# Editing an antibody Fv against an Actinomycetes carrier domain-containing protein

The target is a carrier domain-containing protein from Actinomycetes: MVEQRVRAVIAAVFGIAPGELPERASPETVAGWSSLRQVRIMLALEQEFGVEIDPNLIPALTSDGAMTAFVADLVAENAA

The starting heavy and light chains, each numbered sequentially, are: VH: EVTLKESGPALVKPTQTLTLTCTFSGFSLSTDIVDVGWIRQPPGKALEWLANINVEDVKRYNPSLKNRLTISKDTSKNQVVLTMTNMDPVDTATYYCARLDRYPFDVWGQGTMVTVSS VL: DIQMTQSPSSLSASVGDRVTITCLASEDIYDVLAWYQQKPGKAPKLLIYAASSLQSGVPSRFSGSGSGTDYTLTISSLQPEDFATYYCQQSYDTPLTFGGGTKVEIK

In silico complex, binder last:
Amino acid sequence: MVEQRVRAVIAAVFGIAPGELPERASPETVAGWSSLRQVRIMLALEQEFGVEIDPNLIPALTSDGAMTAFVADLVAENAA
Amino acid sequence: EVTLKESGPALVKPTQTLTLTCTFSGFSLSTDIVDVGWIRQPPGKALEWLANINVEDVKRYNPSLKNRLTISKDTSKNQVVLTMTNMDPVDTATYYCARLDRYPFDVWGQGTMVTVSS
Amino acid sequence: DIQMTQSPSSLSASVGDRVTITCLASEDIYDVLAWYQQKPGKAPKLLIYAASSLQSGVPSRFSGSGSGTDYTLTISSLQPEDFATYYCQQSYDTPLTFGGGTKVEIK
């Protein structure tokens, strides 16, 4: 499940369990969502899914939902 | 190759503080998105999670033991340290450190047996 | 706290048998579950992560399945080296919790 793997990555960066994330995980709902953590999340997603994420997209991918949708598309493209 | 090794006393008296050190290699707690955690196992019994620490020094503790546990790291030495206060004979166990890679403990140390008795 | 209940607590089986071990979580853990093998005097070894993903270097006779609260470890053809105690563990919520273990003995 891409969504669950994305949430696991976010949780690991924050040092919490995935169940401690709110339903929508974003800078508005999770305290301490710094630019450093945003970059760490993106790098960890690349490692988790074996993809490359355009650095210019990092500022736009600011929720678990947005990250999930984006990563799912990348994974589908690589499988094709 | 990722390795972890526990060190500390084999025998501790009741009420004393236990200090355990986990020395690891093959990864970095200054850059890698992983935790190092501590798990114990009393002889013949199930595993019990104690504490974790991550790259940003975020710490998690088993709530049942929170008042007795302190976890810290020294990233320059590749070490994680656990202290456990007010030891009791029921705390006799093998203590493991392990790397948590998101949700599995994927690499474990060999464990160190700690006996608490007078 | 999420309780993990393993069954059976022990079993005996012959080489070549299909072995099934179950793990019941007290609430939904969304596949954030690992299976470990532990031999006497040794540290646990990760077999399965994310409920169904096989850890590198683990034989393909091991598989994990399930969802929600019900999870299963299967050994499709038991080998002599599979004598061990098996633990499930959830990392979905703090505290991280383990099942009570299942001891597998060969007849």

Every structure and change in binding described here comes from computation, not measurement.

## Light tyrosine 92 to valine and threonine 94 to arginine

For this mutant, predicted binding is far lower than for the parent sequence. In the parent, light Tyr92 rests against target Pro18 and Gly19, while light Thr94 grazes target Ala17 and Glu20. The mutant cannot be placed reliably, so its contacts offer no explanation.

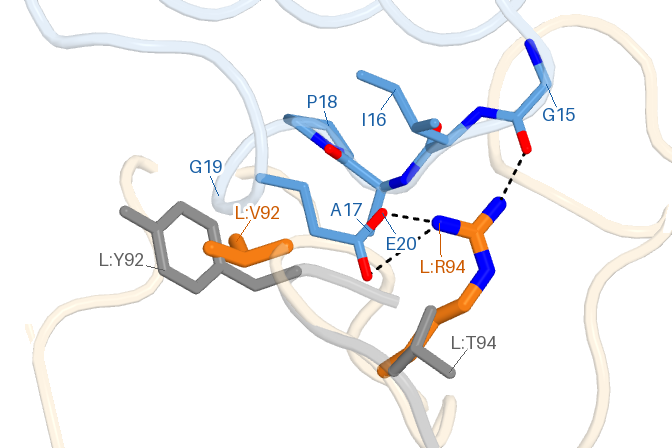
Light tyrosine 92 to valine and threonine 94 to arginine beside target residues Gly15 through Glu20, with old side chains gray, new ones orange and the target blue. Throughout, dashed lines are the polar contacts of just the one model drawn; only those that persist from model to model count as bonds in the text.

## Heavy serine 30 to glycine and tyrosine 103 to histidine

This pair brings a predicted loss of affinity. Heavy Tyr103 lies against target Ala8, which the smaller histidine hardly reaches, and heavy Gly30 gives up a faint contact with target Arg40. Thinner packing may be responsible.

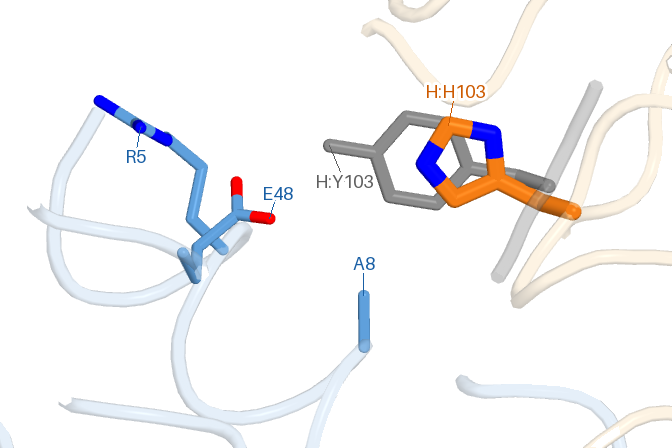
Heavy tyrosine 103 to histidine, with target Arg5, Ala8 and Glu48.

## Heavy aspartate 35 to glutamine and arginine 102 to isoleucine

Placed in the parent sequence, these edits seem favorable to modelled binding. Heavy Arg102 touches target Val9 and forms a salt bridge with target Glu48. Isoleucine gives up the bridge but covers target Ala8, Val9 and Ala12, a nonpolar helical patch suited to a branched hydrocarbon.

Heavy Gln35 only brushes target Gly15, but heavy Asn54 now settles there too, and heavy Arg60 trades its hydrogen bond to that glycine for a salt bridge with target Glu20. Either edit could contribute, and both enter the parent sequence.

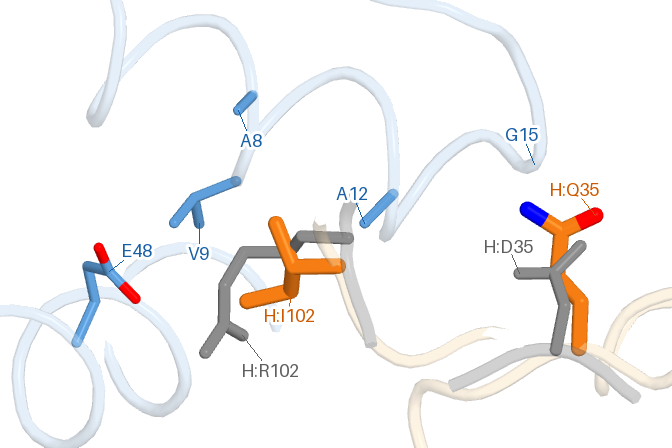
Heavy arginine 102 to isoleucine and aspartate 35 to glutamine, with target Ala8, Val9, Ala12, Gly15 and Glu48.

## Heavy glutamate 56 to valine and arginine 60 to leucine; light aspartate 93 to glutamine

Within the binder, these changes sharply decrease predicted affinity. Heavy Glu56 pairs with target Arg37 and Arg40, and heavy Arg60 with target Glu20. Nonpolar replacements cannot keep those salt bridges, which probably explains the loss. Light Gln93 remains peripheral.

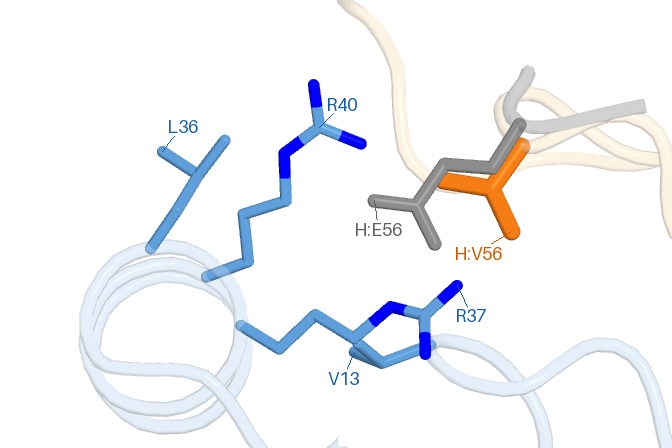
Heavy glutamate 56 to valine, with target Val13, Arg37 and Arg40.

## Heavy valine 58 to asparagine and tyrosine 103 to valine

This mutant is predicted to underperform the parent sequence by a wide margin. Polar heavy Asn58 loses valine's snug fit against target Gly15. Heavy Tyr103, which in the current parent hydrogen-bonds to target Glu48, becomes a valine with no lasting contact. Either loss could matter.

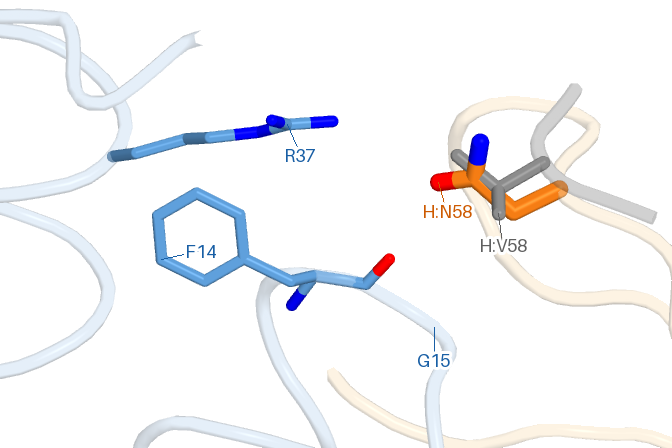
Heavy valine 58 to asparagine, with target Phe14, Gly15 and Arg37.

## Heavy serine 30 to arginine and glutamate 56 to alanine; light tyrosine 92 to phenylalanine

In the model, this looks like a much worse binder than the parent sequence. Light Phe92 preserves the contacts with target Pro18 and Gly19, so suspicion falls on the heavy chain. There, Ala56 forfeits two salt bridges, and Arg30 puts a positive charge near target Arg40.

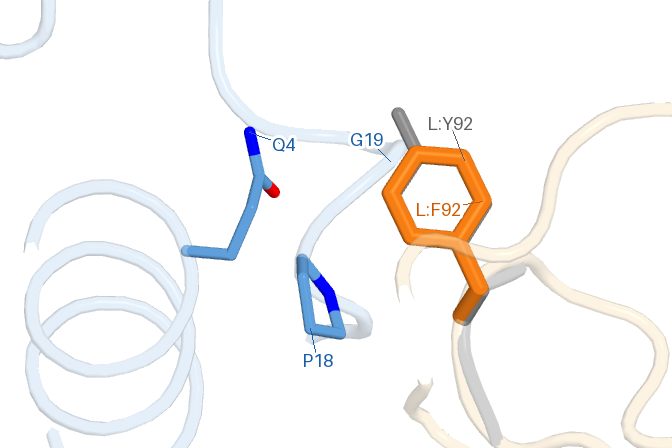
Light tyrosine 92 to phenylalanine, with target Gln4, Pro18 and Gly19.

## Heavy glutamate 56 to tyrosine, isoleucine 102 to tyrosine and tyrosine 103 to aspartate

For these edits, computed binding is far lower. They remove the acid facing target Arg37 and Arg40, enlarge the side chain on the nonpolar patch and replace the partner of target Glu48. No dependable structure emerges to show which matters.

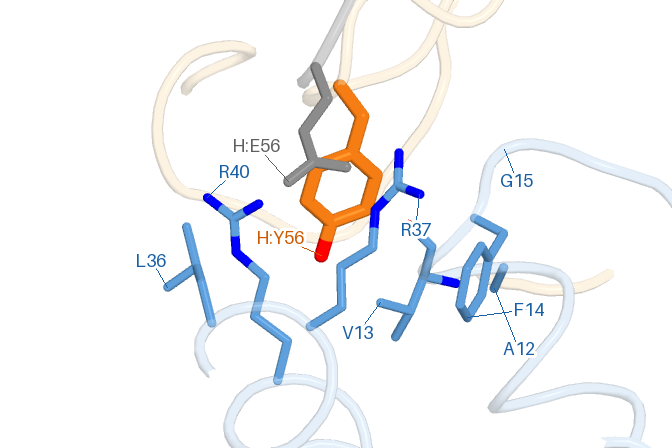
Heavy glutamate 56 to tyrosine, overlaid on the parent's pose, with target Val13, Arg37 and Arg40.

## Heavy arginine 60 to histidine and tyrosine 103 to histidine

The two histidines bring a large predicted affinity loss. Heavy His103 keeps the hydrogen bond to target Glu48, though not the packing. Heavy His60, shorter than arginine and mostly neutral, loses the salt bridge to target Glu20, plausibly the greater cost. Heavy Glu56 also sits less closely against its two target arginines.

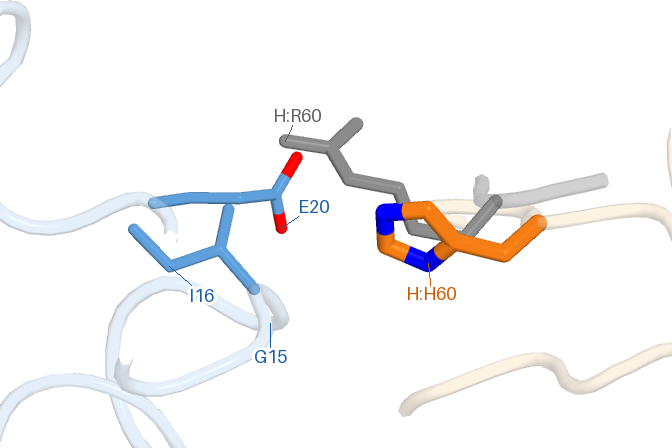
Heavy arginine 60 to histidine, with target Gly15, Ile16 and Glu20.

## Heavy isoleucine 33 to aspartate and valine 55 to aspartate

These edits appear unfavorable to predicted binding. Both aspartates form salt bridges with target Arg40, which heavy Val55 only skims. However, the packing of heavy Ile33 against target Ala12, Val13 and Arg40 disappears. Added charge pairs apparently need not repay lost nonpolar contact.

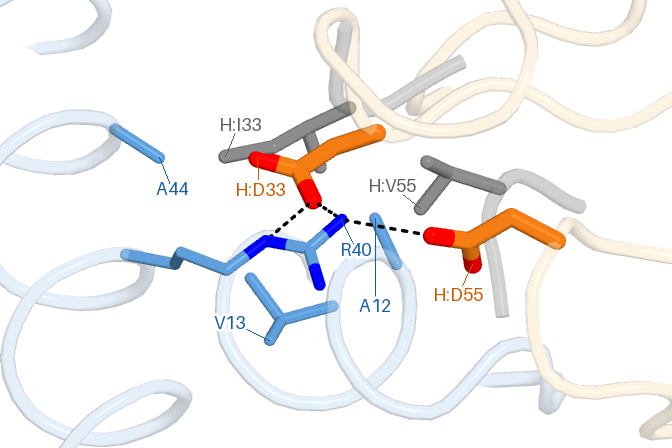
Heavy isoleucine 33 and valine 55, each to aspartate, with target Ala12, Val13 and Arg40.

## Heavy tyrosine 103 to leucine; light tyrosine 92 to phenylalanine

These changes leave expected affinity about the same, and the parent sequence stays. Heavy Leu103 exchanges contact with target Glu48 for packing against target Ala8. Light Phe92 keeps tyrosine's contacts, suggesting that the hydroxyl is dispensable.

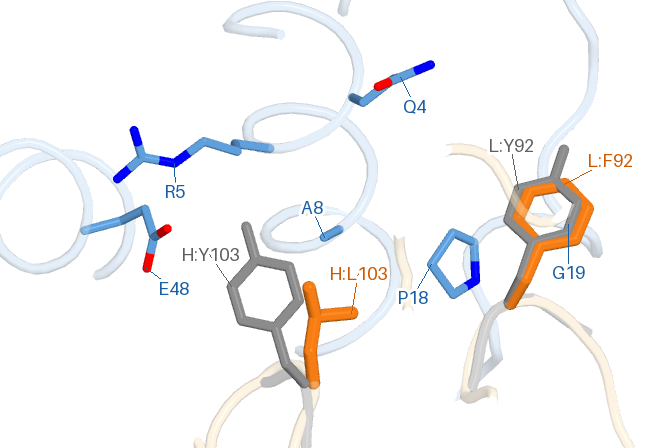
Light tyrosine 92 to phenylalanine and heavy tyrosine 103 to leucine, with target Ala8, Pro18, Gly19 and Glu48.

## Heavy serine 30 to aspartate, glutamate 56 to glutamine and arginine 60 to glutamine

As modelled, this mutant falls far short of the parent sequence. Heavy Gln56 scarcely meets target Arg37 and Arg40, heavy Gln60 offers target Glu20 only a hydrogen bond, and heavy Asp30 finds no stable partner. Neutral amides seem poor substitutes for the charges, even though heavy Asp32 picks up a salt bridge to target Arg40.

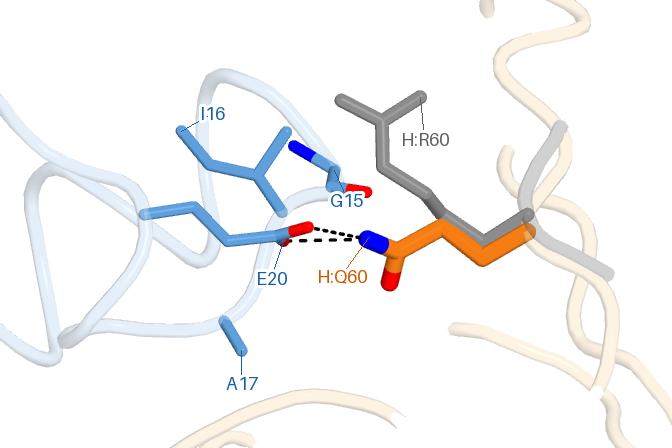
Heavy arginine 60 to glutamine, with target Ile16 and Glu20.

## Heavy glutamate 56 to glutamine; light threonine 94 to arginine

This mutant looks like a far weaker binder in the prediction. It neutralizes the acid facing target Arg37 and Arg40 and adds bulk near target Ala17 and Glu20. With no trustworthy structure, the cause remains uncertain.

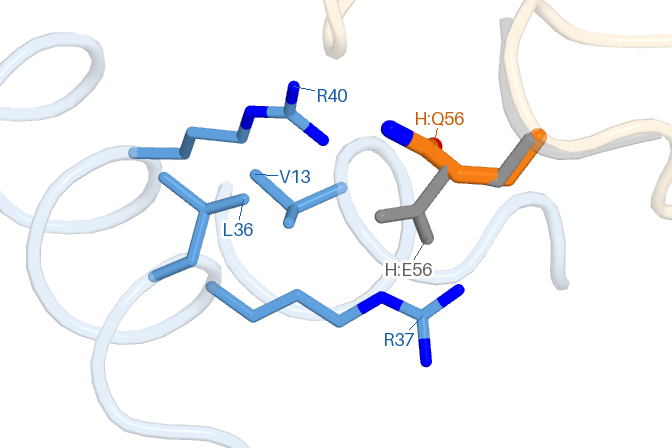
Heavy glutamate 56 to glutamine, with target Val13, Arg37 and Arg40.

## Heavy isoleucine 33 to aspartate, glutamine 35 to alanine and isoleucine 102 to glycine

For this trio, predicted binding is much lower. Both isoleucines that cover target Ala8, Val9, Ala12 and Val13 are gone. That could remove the hydrophobic center of the interface, although the modelled complex is too uncertain to confirm it.

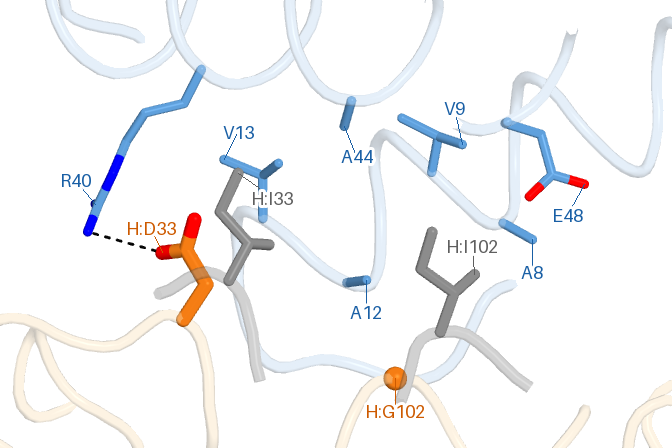
Heavy isoleucine 33 to aspartate and isoleucine 102 to glycine, with target Ala8, Val9, Ala12 and Val13.

## Heavy asparagine 54 to glutamine; light tyrosine 92 to serine

The result is a steep loss of computed affinity. Heavy Gln54 stays against target Gly15 and adds hydrogen bonds to the backbone of target Ala12 and Val13. Light Ser92 retains the backbone hydrogen bond to target Gly19 but has no ring to lay over it and target Pro18. The missing ring may outweigh the new bonds.

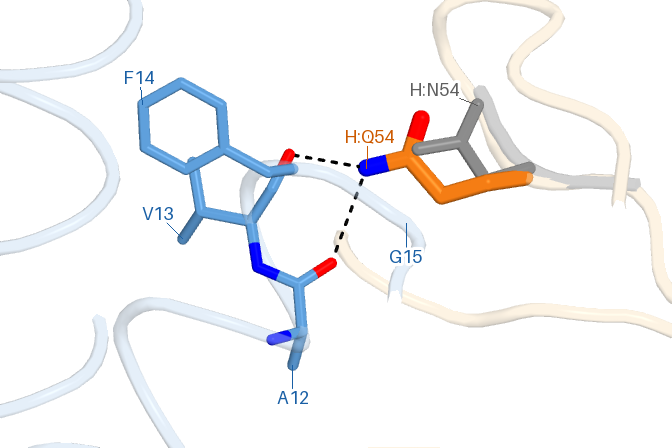
Heavy asparagine 54 to glutamine, with target Ala12, Val13 and Gly15.

## Heavy glutamate 56 to isoleucine and tyrosine 103 to leucine

In the parent sequence, this pair seems strongly unfavorable to modelled binding. No reliable complex is available to inspect. Because heavy Leu103 is tolerated in an earlier mutant, losing the salt bridges of heavy Glu56 is the likelier cause.

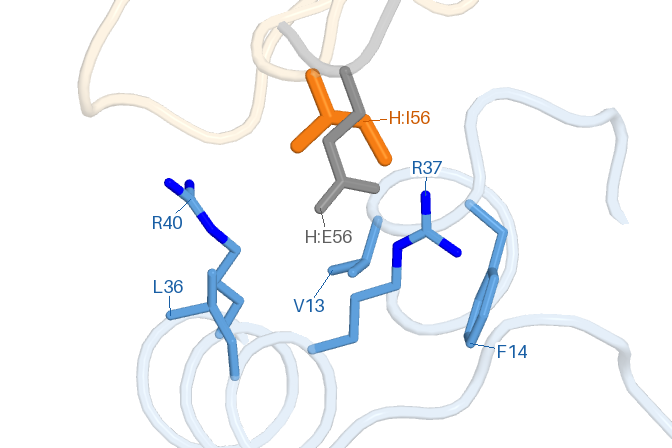
Heavy glutamate 56 to isoleucine, with target Val13, Arg37 and Arg40.

## Heavy serine 30 to aspartate and tyrosine 103 to aspartate

These changes increase the binder's predicted affinity. Heavy Asp103 drops tyrosine's hydrogen bond with target Glu48 and forms a salt bridge with target Arg5, against which light Ala50 now also rests. Heavy Asp30, like the serine, only grazes target Arg40. The new bridge is the more visible explanation, though the edits are not tested separately. Both join the parent sequence.

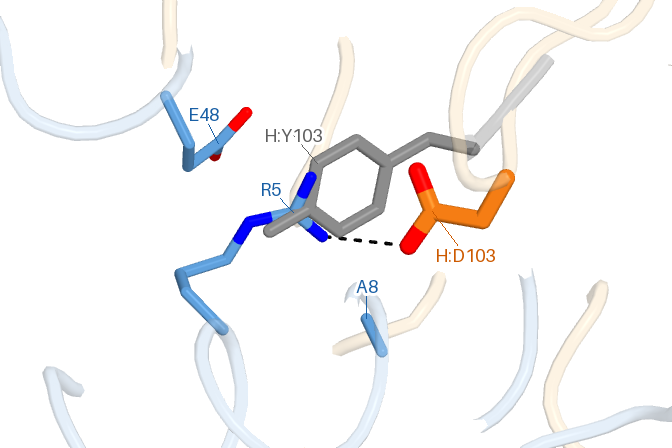
Heavy tyrosine 103 to aspartate, with target Arg5, Ala8 and Glu48.

## Heavy valine 55 to aspartate; light tyrosine 30 to aspartate and aspartate 93 to lysine

This mutant is predicted to outperform the parent sequence. Heavy Asp55 turns packing against target Arg40 into a salt bridge, this time with heavy Ile33 intact. Light Asp30 keeps contact with target Gln4 and adds a hydrogen bond. Light Lys93 removes a negative charge near target Glu20 and lies against target Gly19. Better charge matching probably helps, and all three edits are kept.

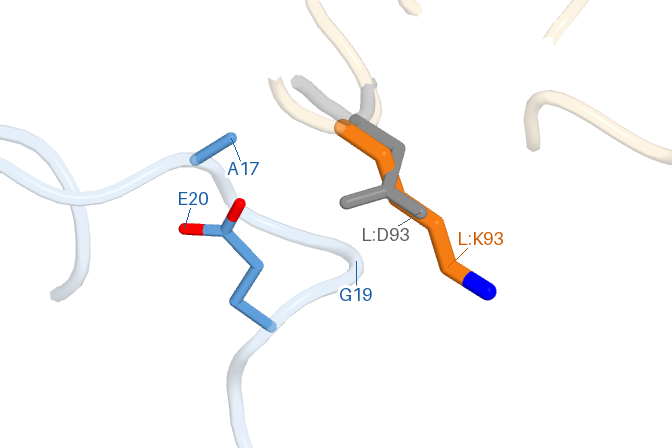
Light aspartate 93 to lysine, with target Ala17, Gly19 and Glu20.

## The final design and what the target wants

The best design, predicted to bind far better than the start, is: VH: EVTLKESGPALVKPTQTLTLTCTFSGFSLDTDIVQVGWIRQPPGKALEWLANINDEDVKRYNPSLKNRLTISKDTSKNQVVLTMTNMDPVDTATYYCARLDIDPFDVWGQGTMVTVSS VL: DIQMTQSPSSLSASVGDRVTITCLASEDIDDVLAWYQQKPGKAPKLLIYAASSLQSGVPSRFSGSGSGTDYTLTISSLQPEDFATYYCQQSYKTPLTFGGGTKVEIK

It carries heavy Asp30, Gln35, Asp55, Ile102 and Asp103 with light Asp30 and Lys93, and its interface is modelled with confidence.

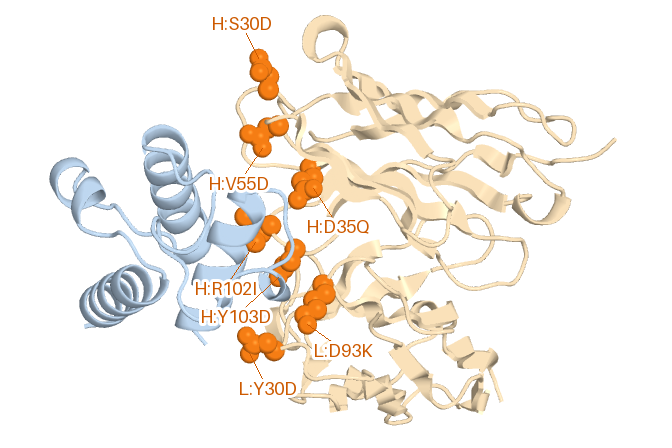
The whole final complex, with the target pale blue, the binder pale orange and side chains that differ from the start as orange spheres.

The predictions favor a nonpolar center: heavy Ile33 and Ile102 over target Ala8, Val9, Ala12 and Val13, heavy Val58 against target Gly15, and an aromatic ring at light position 92 over target Pro18 and Gly19.

Around it they favor complementary charges: heavy Glu56 for target Arg37 and Arg40, heavy Asp55 for target Arg40, heavy Asp103 for target Arg5, and heavy Arg60 for target Glu20, with no acid nearby at light position 93.

They disfavor trading the central packing for polar contacts, replacing heavy Glu56 or Arg60 with uncharged residues, and putting arginine at light position 94. Since every mutant combines edits, each of these single-position preferences remains an inference.